Researcher: The target is an Apea-like HEPN domain-containing protein from Mycobacteriales.

Target sequence: MTTVEVELINIAVAIEYWVGACKKDSGSRPQWTKVKNRGYAELLAMHVGSEFREFVGGDECKWARLFWDRYTALKHDPLVSYDSYEISTLMRSGRILLMCALLNRVAGSKEPTRWICQSTQFYGLGERIQDLMASKPKLFRR

Starting minibinder: NKKKKKEEKLFDIAIKGVDFIGKAAAKIKKEDDDDDDDTKLKKIFKKLPPKLLEQLKKFFKKWKKAKKKK

Modelled complex:
Amino acid sequence: MTTVEVELINIAVAIEYWVGACKKDSGSRPQWTKVKNRGYAELLAMHVGSEFREFVGGDECKWARLFWDRYTALKHDPLVSYDSYEISTLMRSGRILLMCALLNRVAGSKEPTRWICQSTQFYGLGERIQDLMASKPKLFRR
Amino acid sequence: NKKKKKEEKLFDIAIKGVDFIGKAAAKIKKEDDDDDDDTKLKKIFKKLPPKLLEQLKKFFKKWKKAKKKK
């Protein structure tokens, strides 16, 4: 298992943990109800702000399903091999998602998501993930 | 381009914070989960290196203040 694959797994675990913890912070809000593993990235991507949706190409749920599919595969079979460019792109965009969540929490608003996702610093990554998502025109069947 | 360099520095510090959170969350998840959800989130922030969290807060405050002046 490569370093990038390990980092993707750690990011996925952090997303799951973050979403679980956020249920209490939202008070008695039912939209953070218990969700099976494949729903955590979707919930967080929808929560941090619409600029993340734009950053990953307009369909944050498709991005989240691809991310979680790769996480699940790597977790269950560490000998499985995926294109390293794809895994790096998913890992880095997942890291952007967590960065949005972290800074939003520090700021008390969703303004940091806009700053991050529209920053010229991440323009290249945004193009990479958008190209990757465009290369997957068919939705993954579960 | 001074504004762009300040953004890059803030985001670099935030990336380091996320990397730490990822590793810390993996450790917390392996422990028995006797804590409630409020305690879990507090554990994440408490496990951040205090210097890193302080840097994040300081840079964010400076960033927000600079944006309000315009």

Nothing here is measured in a lab: structures and outcomes alike are computed predictions.

How does Ala26Gln/Leu41Phe compare with the starting design in predicted affinity?

Modeller: It matches it closely in the prediction. Gln26 hydrogen-bonds to the target's Asn10, which alanine only grazed. Phe41 keeps leucine's contacts with target Ala21 and Arg105 and adds Tyr17, while binder Phe60 loses target Pro112. With no net gain, the start remains the best design so far.

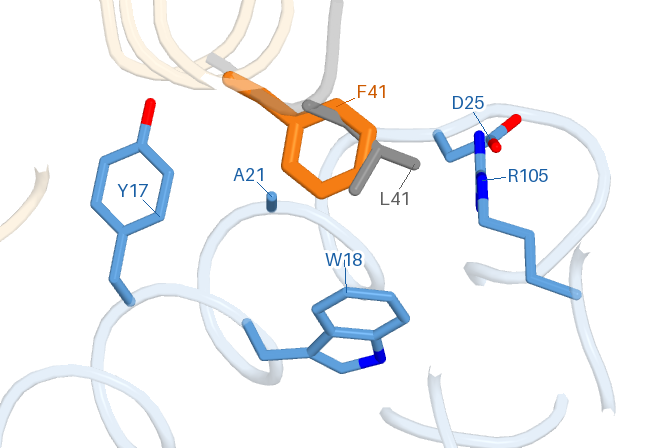
Leu41Phe near target Tyr17, Ala21 and Arg105, with the old side chain gray, the new one orange and target residues blue. In every panel, a dashed line is a polar contact in that particular model; some don't hold up in repeat predictions, and the text doesn't count them.

Researcher: Is Phe11Glu predicted to bind better or worse?

Modeller: Worse; predicted binding drops, and the candidate cannot be placed reliably. Phe11, in the binder's first helix, lies against target Ile116, Ser119, Gln121 and Phe122. Glutamate probably suffers from bringing a charge to a partly greasy site that suits a ring.

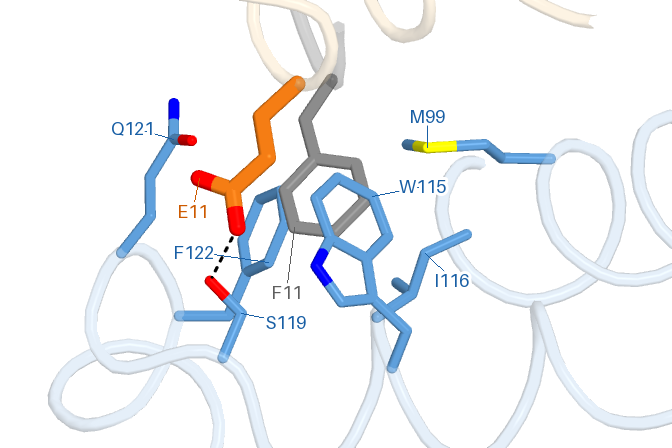
Phe11Glu with target Ile116, Ser119, Gln121 and Phe122.

Researcher: Does Val18Leu/Ile28Leu improve predicted binding?

Modeller: No, it is predicted to bind worse, again with no trustworthy pose. Val18 sits against target Arg95, Leu98 and Met99, and Ile28 against target Tyr17. The longer leucine may crowd position 18, but this candidate cannot separate the edits.

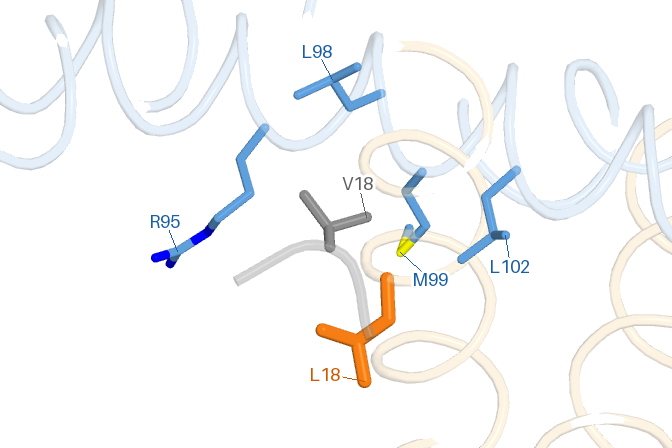
Val18Leu, laid onto the earlier design's pose, with target Arg95, Leu98 and Met99.

Researcher: Will Gly22Ala/Asp38Arg/Leu41Met let the binder engage more strongly in the prediction?

Modeller: Yes, far more strongly as modelled, making this the best design so far. Ala22 rests on target Asn10 and Ile11, where glycine made little contact. In the second helix, Asp38 only brushed target Lys24; Arg38 lies along Ala21 and Lys24 and forms a salt bridge with the target's Asp25. Met41 trades target Arg105 for Tyr17 and Trp18, keeping Ala21. A helix-friendly methyl, a complementary charge and a flexible chain among aromatic rings could each contribute.

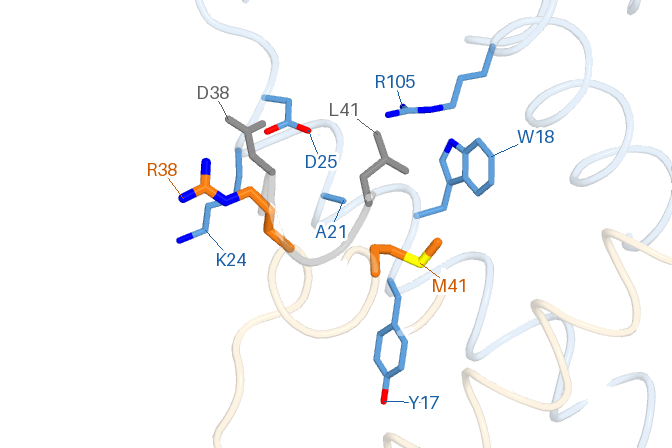
Leu41Met and Asp38Arg with target Tyr17, Trp18, Ala21, Lys24 and Asp25.

Researcher: Does Ile15Glu/Trp63Met make it a weaker binder in the model?

Modeller: No, a stronger one by prediction, and it becomes the best design so far. Ile15 touched target Arg95 and Met99; Glu15 keeps Met99 and pairs with the arginine's charge. Met63 touches target Trp115 as tryptophan did. Its third-helix neighbours Leu56 and Phe60 both gain target Leu103, so the smaller side chain may let that helix settle closer. Either edit could be responsible.

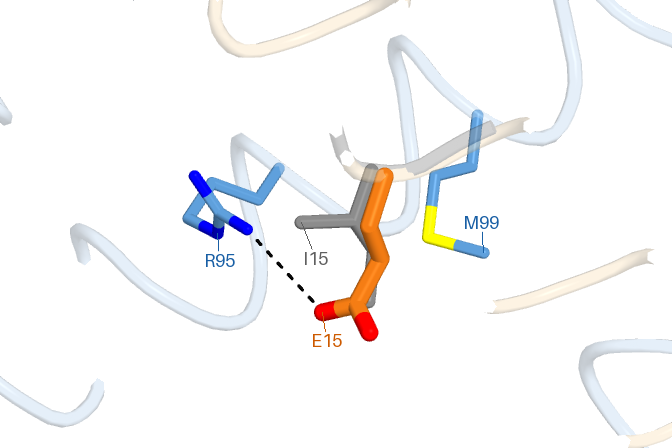
Ile15Glu with target Arg95 and Met99.

Researcher: Does Ile21Phe/Arg38Phe strengthen or weaken the modelled complex?

Modeller: It weakens the modelled complex greatly. Phe21 leaves target Leu102, isoleucine's partner, for Ala14 and Trp18. Phe38 touches target Gly20 and Lys24 but cannot pair with Asp25. Both the displaced packing and the lost charge are plausible costs.

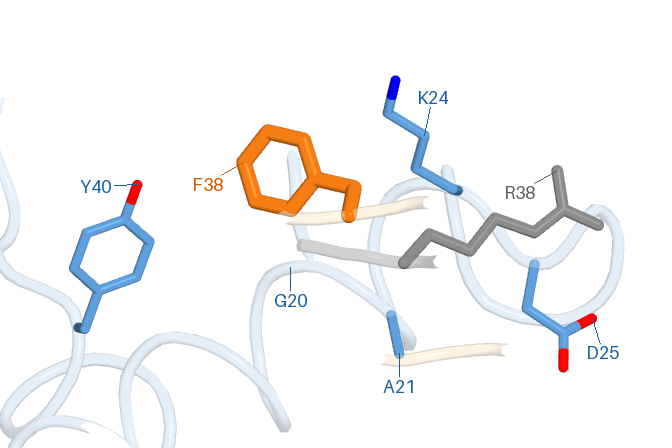
Arg38Phe with target Gly20, Ala21, Lys24 and Asp25.

Researcher: How does Leu56Phe/Phe60Leu compare with the best design so far?

Modeller: It falls short in predicted affinity. Phe56 reaches the same target residues as leucine: Leu102, Leu103 and Val106. Leu60 keeps target Val106, Ala107 and Trp115 but loses Leu103 and Pro112. This hydrophobic patch seems to need the ring at 60 rather than at 56.

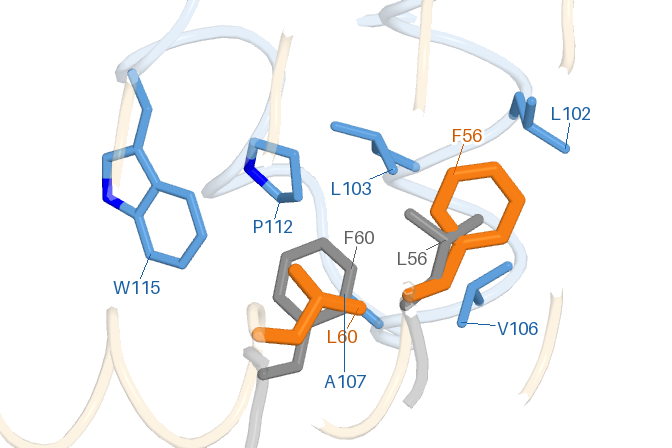
Phe60Leu and Leu56Phe with target Leu102, Leu103, Val106, Pro112 and Trp115.

Researcher: Should I expect Asp37Pro to bind better or worse?

Modeller: Better; predicted binding improves, and this is now the best design so far. Asp37, in the second helix, held a negative charge close to the target's Glu16. Pro37 instead rests against Glu16 and stays beside Tyr17. Relief of that repulsion is the likely reason, though proline's rigidity may help too.

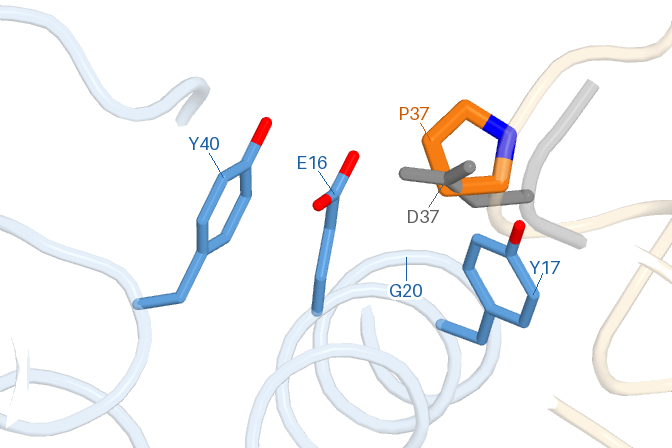
Asp37Pro with target Glu16, Tyr17 and Gly20.

Researcher: Does Ala22Gly/Arg38Asp raise predicted affinity?

Modeller: No, predicted binding is far worse. Both positions revert to their starting residues. Gly22 gives up alanine's snug fit against target Asn10 and Ile11. Arg38 touches target Gly20 in this comparison, while Asp38 only skims Lys24 and offers the wrong charge for target Asp25. Met41 is still present, so at least one of the reverted positions matters greatly.

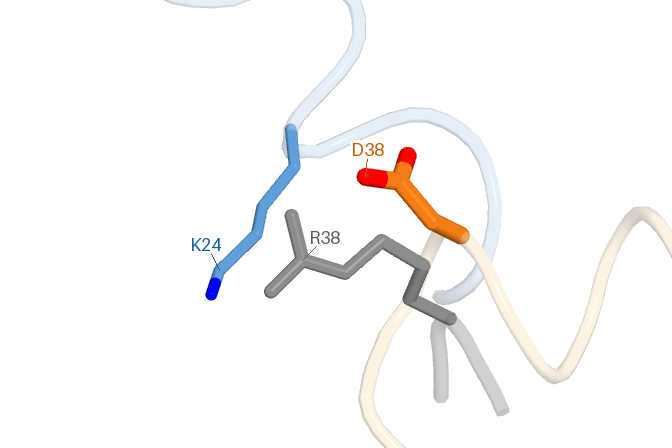
Arg38Asp with target Lys24, the old binder laid onto the new pose.

Researcher: Will Val18Ala/Leu56Val engage the target more strongly?

Modeller: No, about as strongly in the prediction, so neither edit is kept. Ala18 still reaches target Leu98 and Met99, while Val56 keeps Leu103 and Val106 but loses Leu102. Elsewhere, binder Asp12 gains a hydrogen bond to target Gln121, and binder Asp19 loses its salt bridge to Arg95. Gains and losses may cancel.

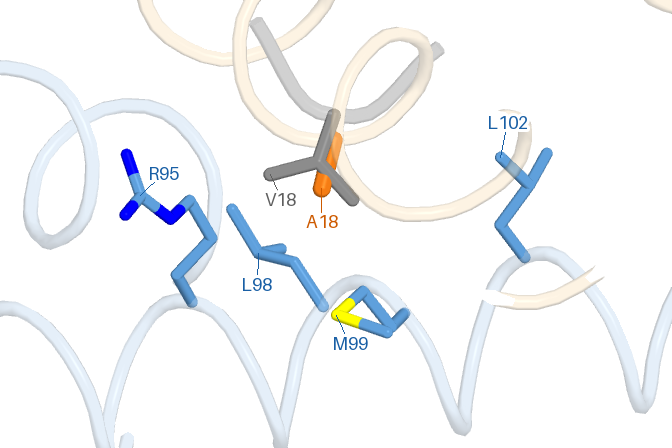
Val18Ala with target Arg95, Leu98, Met99 and Leu102.

Researcher: Does Phe11Tyr/Glu15Gln make it a weaker binder?

Modeller: No, predicted binding is essentially unchanged, and the best design so far stands. Tyr11 keeps most of phenylalanine's contacts and hydrogen-bonds to the backbone of target Trp115. Gln15 stays on target Met99 but loses the Arg95 salt bridge. One bond may offset the other, or neither may matter much.

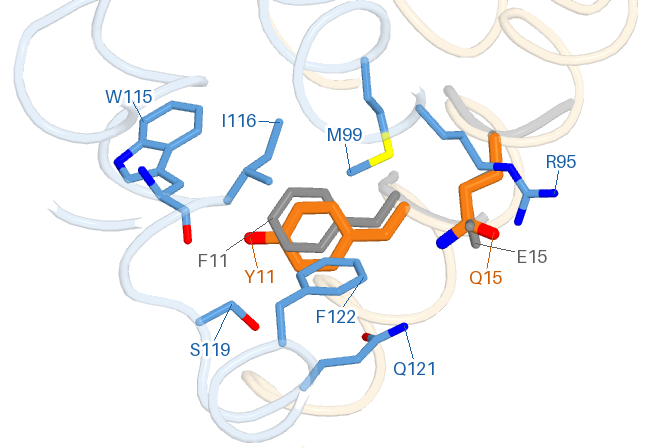
Phe11Tyr and Glu15Gln with target Arg95, Met99, Trp115 and Phe122.

Researcher: Does Phe11Leu/Met41Leu strengthen or weaken the complex?

Modeller: It weakens it sharply in the prediction. Leu11 retains target Trp115, Gln121 and Phe122 but loses Met99, Leu103, Ile116 and Ser119. Leu41 keeps target Trp18 and Ala21 but loses Tyr17, and binder Glu15 loses its salt bridge. Leucine appears too small at 11, although position 41 may share the blame.

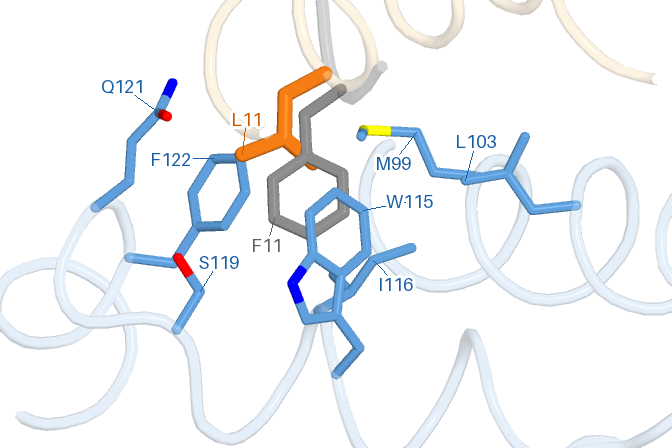
Phe11Leu with target Met99, Leu103, Trp115, Ile116, Ser119 and Phe122.

Researcher: Where does Asp12Leu/Lys40Tyr stand against the best design so far?

Modeller: Its predicted affinity is lower. Asp12 was just within reach of target Gln121, whereas Leu12 finds no lasting partner. Tyr40 leans on target Tyr17 just as lysine did. Binder Glu15 also loses its bridge to target Arg95, but the edited residues' own contacts explain little.

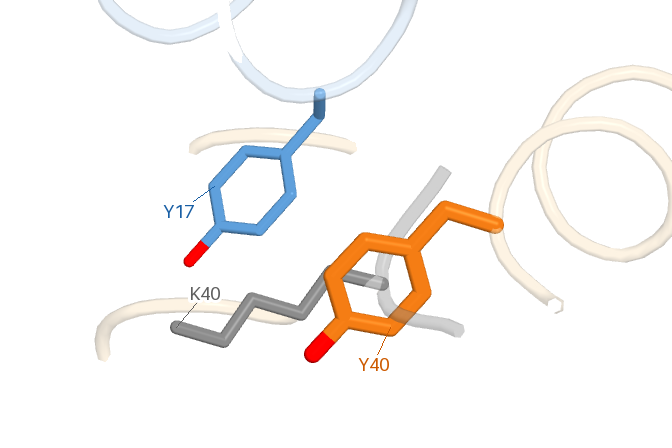
Lys40Tyr with target Tyr17.

Researcher: Would Phe11Trp/Met63Pro bind better or worse?

Modeller: Neither; it is predicted to be about the same and is not carried forward. Trp11 covers the same target residues as phenylalanine, consistent with a site that accepts aromatic rings. Pro63 loses methionine's contact with target Trp115 and could disturb the helix, so either position 63 matters little or the larger ring compensates.

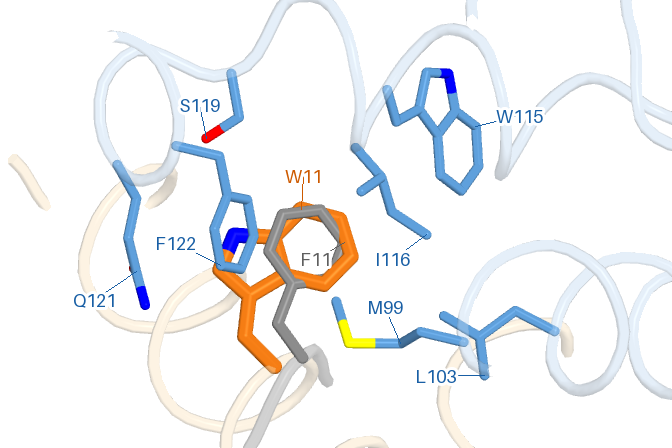
Phe11Trp with target Met99, Leu103, Trp115, Ile116 and Phe122.

Researcher: Does Leu10Ala/Ala14Ile/Phe45Glu help predicted binding?

Modeller: No, it is predicted to bind far worse, with no dependable placement. Leu10 normally touches target Leu103 and Trp115, Ala14 touches Leu103, and Phe45 lies on Trp18 and Arg105. Shrinking the first, enlarging the second and charging the third could each spoil the hydrophobic fit; their shares are unknown.

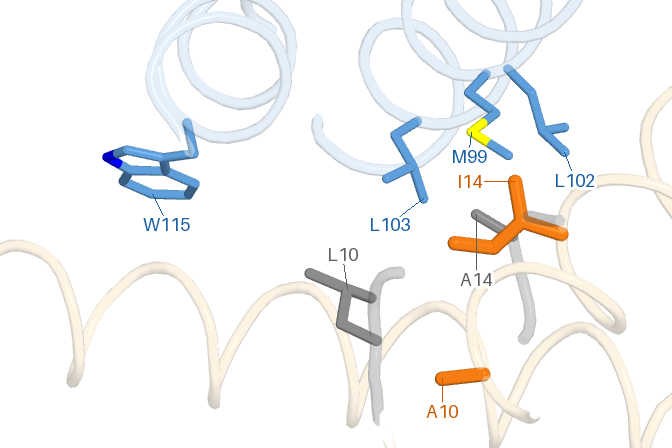
Ala14Ile and Leu10Ala with target Met99, Leu103 and Trp115.

Researcher: Will Asp12Asn/Val18Ala let it engage more strongly?

Modeller: Yes, more strongly in the prediction, giving a new best design so far. Asn12 hydrogen-bonds to target Gln121, which aspartate only grazed. Ala18 keeps target Leu98 and Met99, and binder Glu15 now also lies along target Arg95. Val18Ala was neutral alongside Leu56Val, so the gain may come from the neutral amide, from alanine with Leu56 intact, or from both.

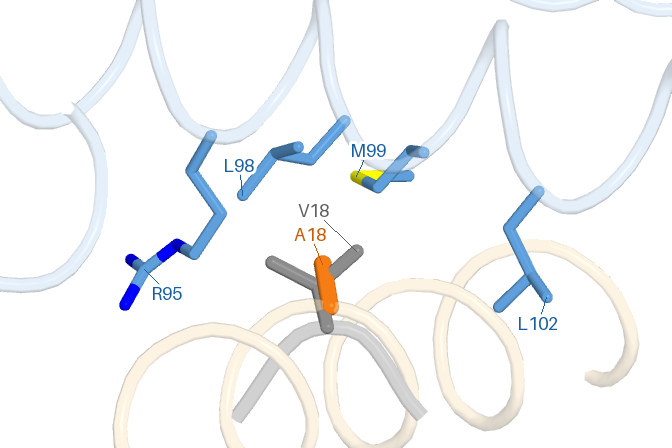
Val18Ala with target Arg95, Leu98 and Met99.

Researcher: Does Ala26Gly/Ile28Leu weaken binding?

Modeller: No, predicted binding hardly moves, and the edits are not kept. Gly26 loosens alanine's contact with target Asn10, and either residue at 28 only brushes target Tyr17. Binder Lys40 gains a hydrogen bond to that tyrosine. Both edited positions appear peripheral.

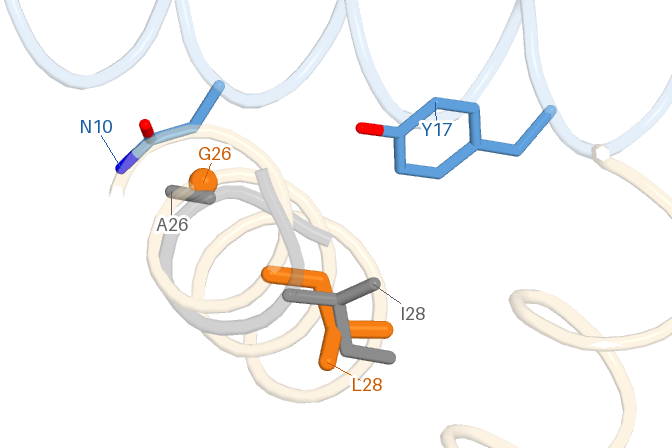
Ala26Gly and Ile28Leu with target Asn10 and Tyr17.

Researcher: Does Ile28Leu alone strengthen or weaken the complex?

Modeller: It does neither in the model, so isoleucine stays. Leucine is just as marginal against target Tyr17. This points to Val18Leu as the trouble in the earlier pairing, although the surrounding design has since changed.

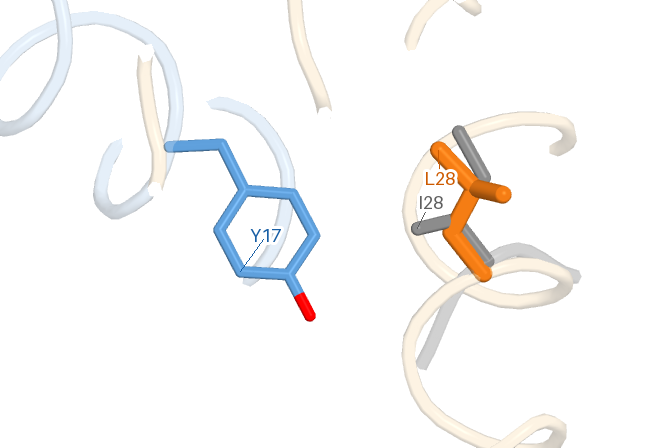
Ile28Leu with target Tyr17.

Researcher: How does Asp19Leu/Ala25Ile/Ala26Val compare with the best design so far?

Modeller: It falls far short in predicted affinity. Leu19 escapes aspartate's repulsion with target Glu7 but forfeits the Arg95 salt bridge. Ile25 meets the same target Val13, Ala14 and Tyr17 as alanine, and Val26 adds Val13 to Asn10. That bridge was lost before without a net penalty, so crowding by branched side chains, which also suit helices less well, may be the larger cost.

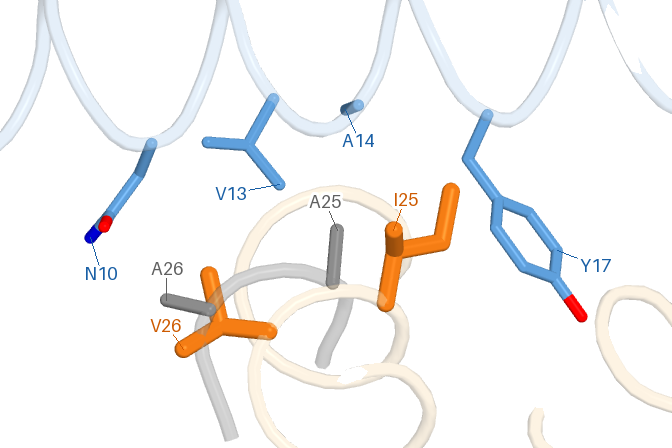
Ala25Ile and Ala26Val with target Asn10, Val13, Ala14 and Tyr17.

Researcher: Which design is best overall?

Modeller: The one carrying Asp12Asn/Ile15Glu/Val18Ala/Gly22Ala/Asp37Pro/Asp38Arg/Leu41Met/Trp63Met. It is predicted to bind far better than the start, with a confidently modelled interface.

Final sequence: NKKKKKEEKLFNIAEKGADFIAKAAAKIKKEDDDDDPRTKMKKIFKKLPPKLLEQLKKFFKKMKKAKKKK

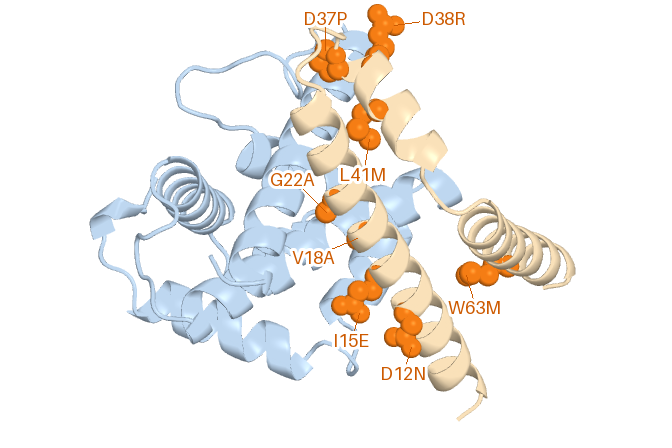
The whole final complex, target pale blue and binder pale orange, with side chains that differ from the start as orange spheres.

Researcher: What does this target want from a binder?

Modeller: The predictions favor hydrophobic cover for the target's Leu98, Met99, Leu102, Leu103, Val106 and Trp115. That means an aromatic ring at binder position 11, reaching toward target Phe122, and phenylalanine at 60, supported by Leu10, Ile21 and Leu56. Binder Met41 and Phe45 cover target Trp18. Where the first helix lies close to the target, at 14, 18, 22 and 25, the favored design has alanine.

Around these, the predictions favor arginine at 38 near target Asp25, uncharged proline at 37 beside Glu16, an acid at 15 facing Arg95, and asparagine at 12 for Gln121. Binder positions 26, 28 and 63 look more tolerant. Most of these preferences rest on combined edits, so they are less certain individually. The predictions argue against a charge or a smaller side chain at 11, extra bulk at the close-fitting alanines, moving the ring from 60 to 56, and acids facing the target's Glu16 and Asp25.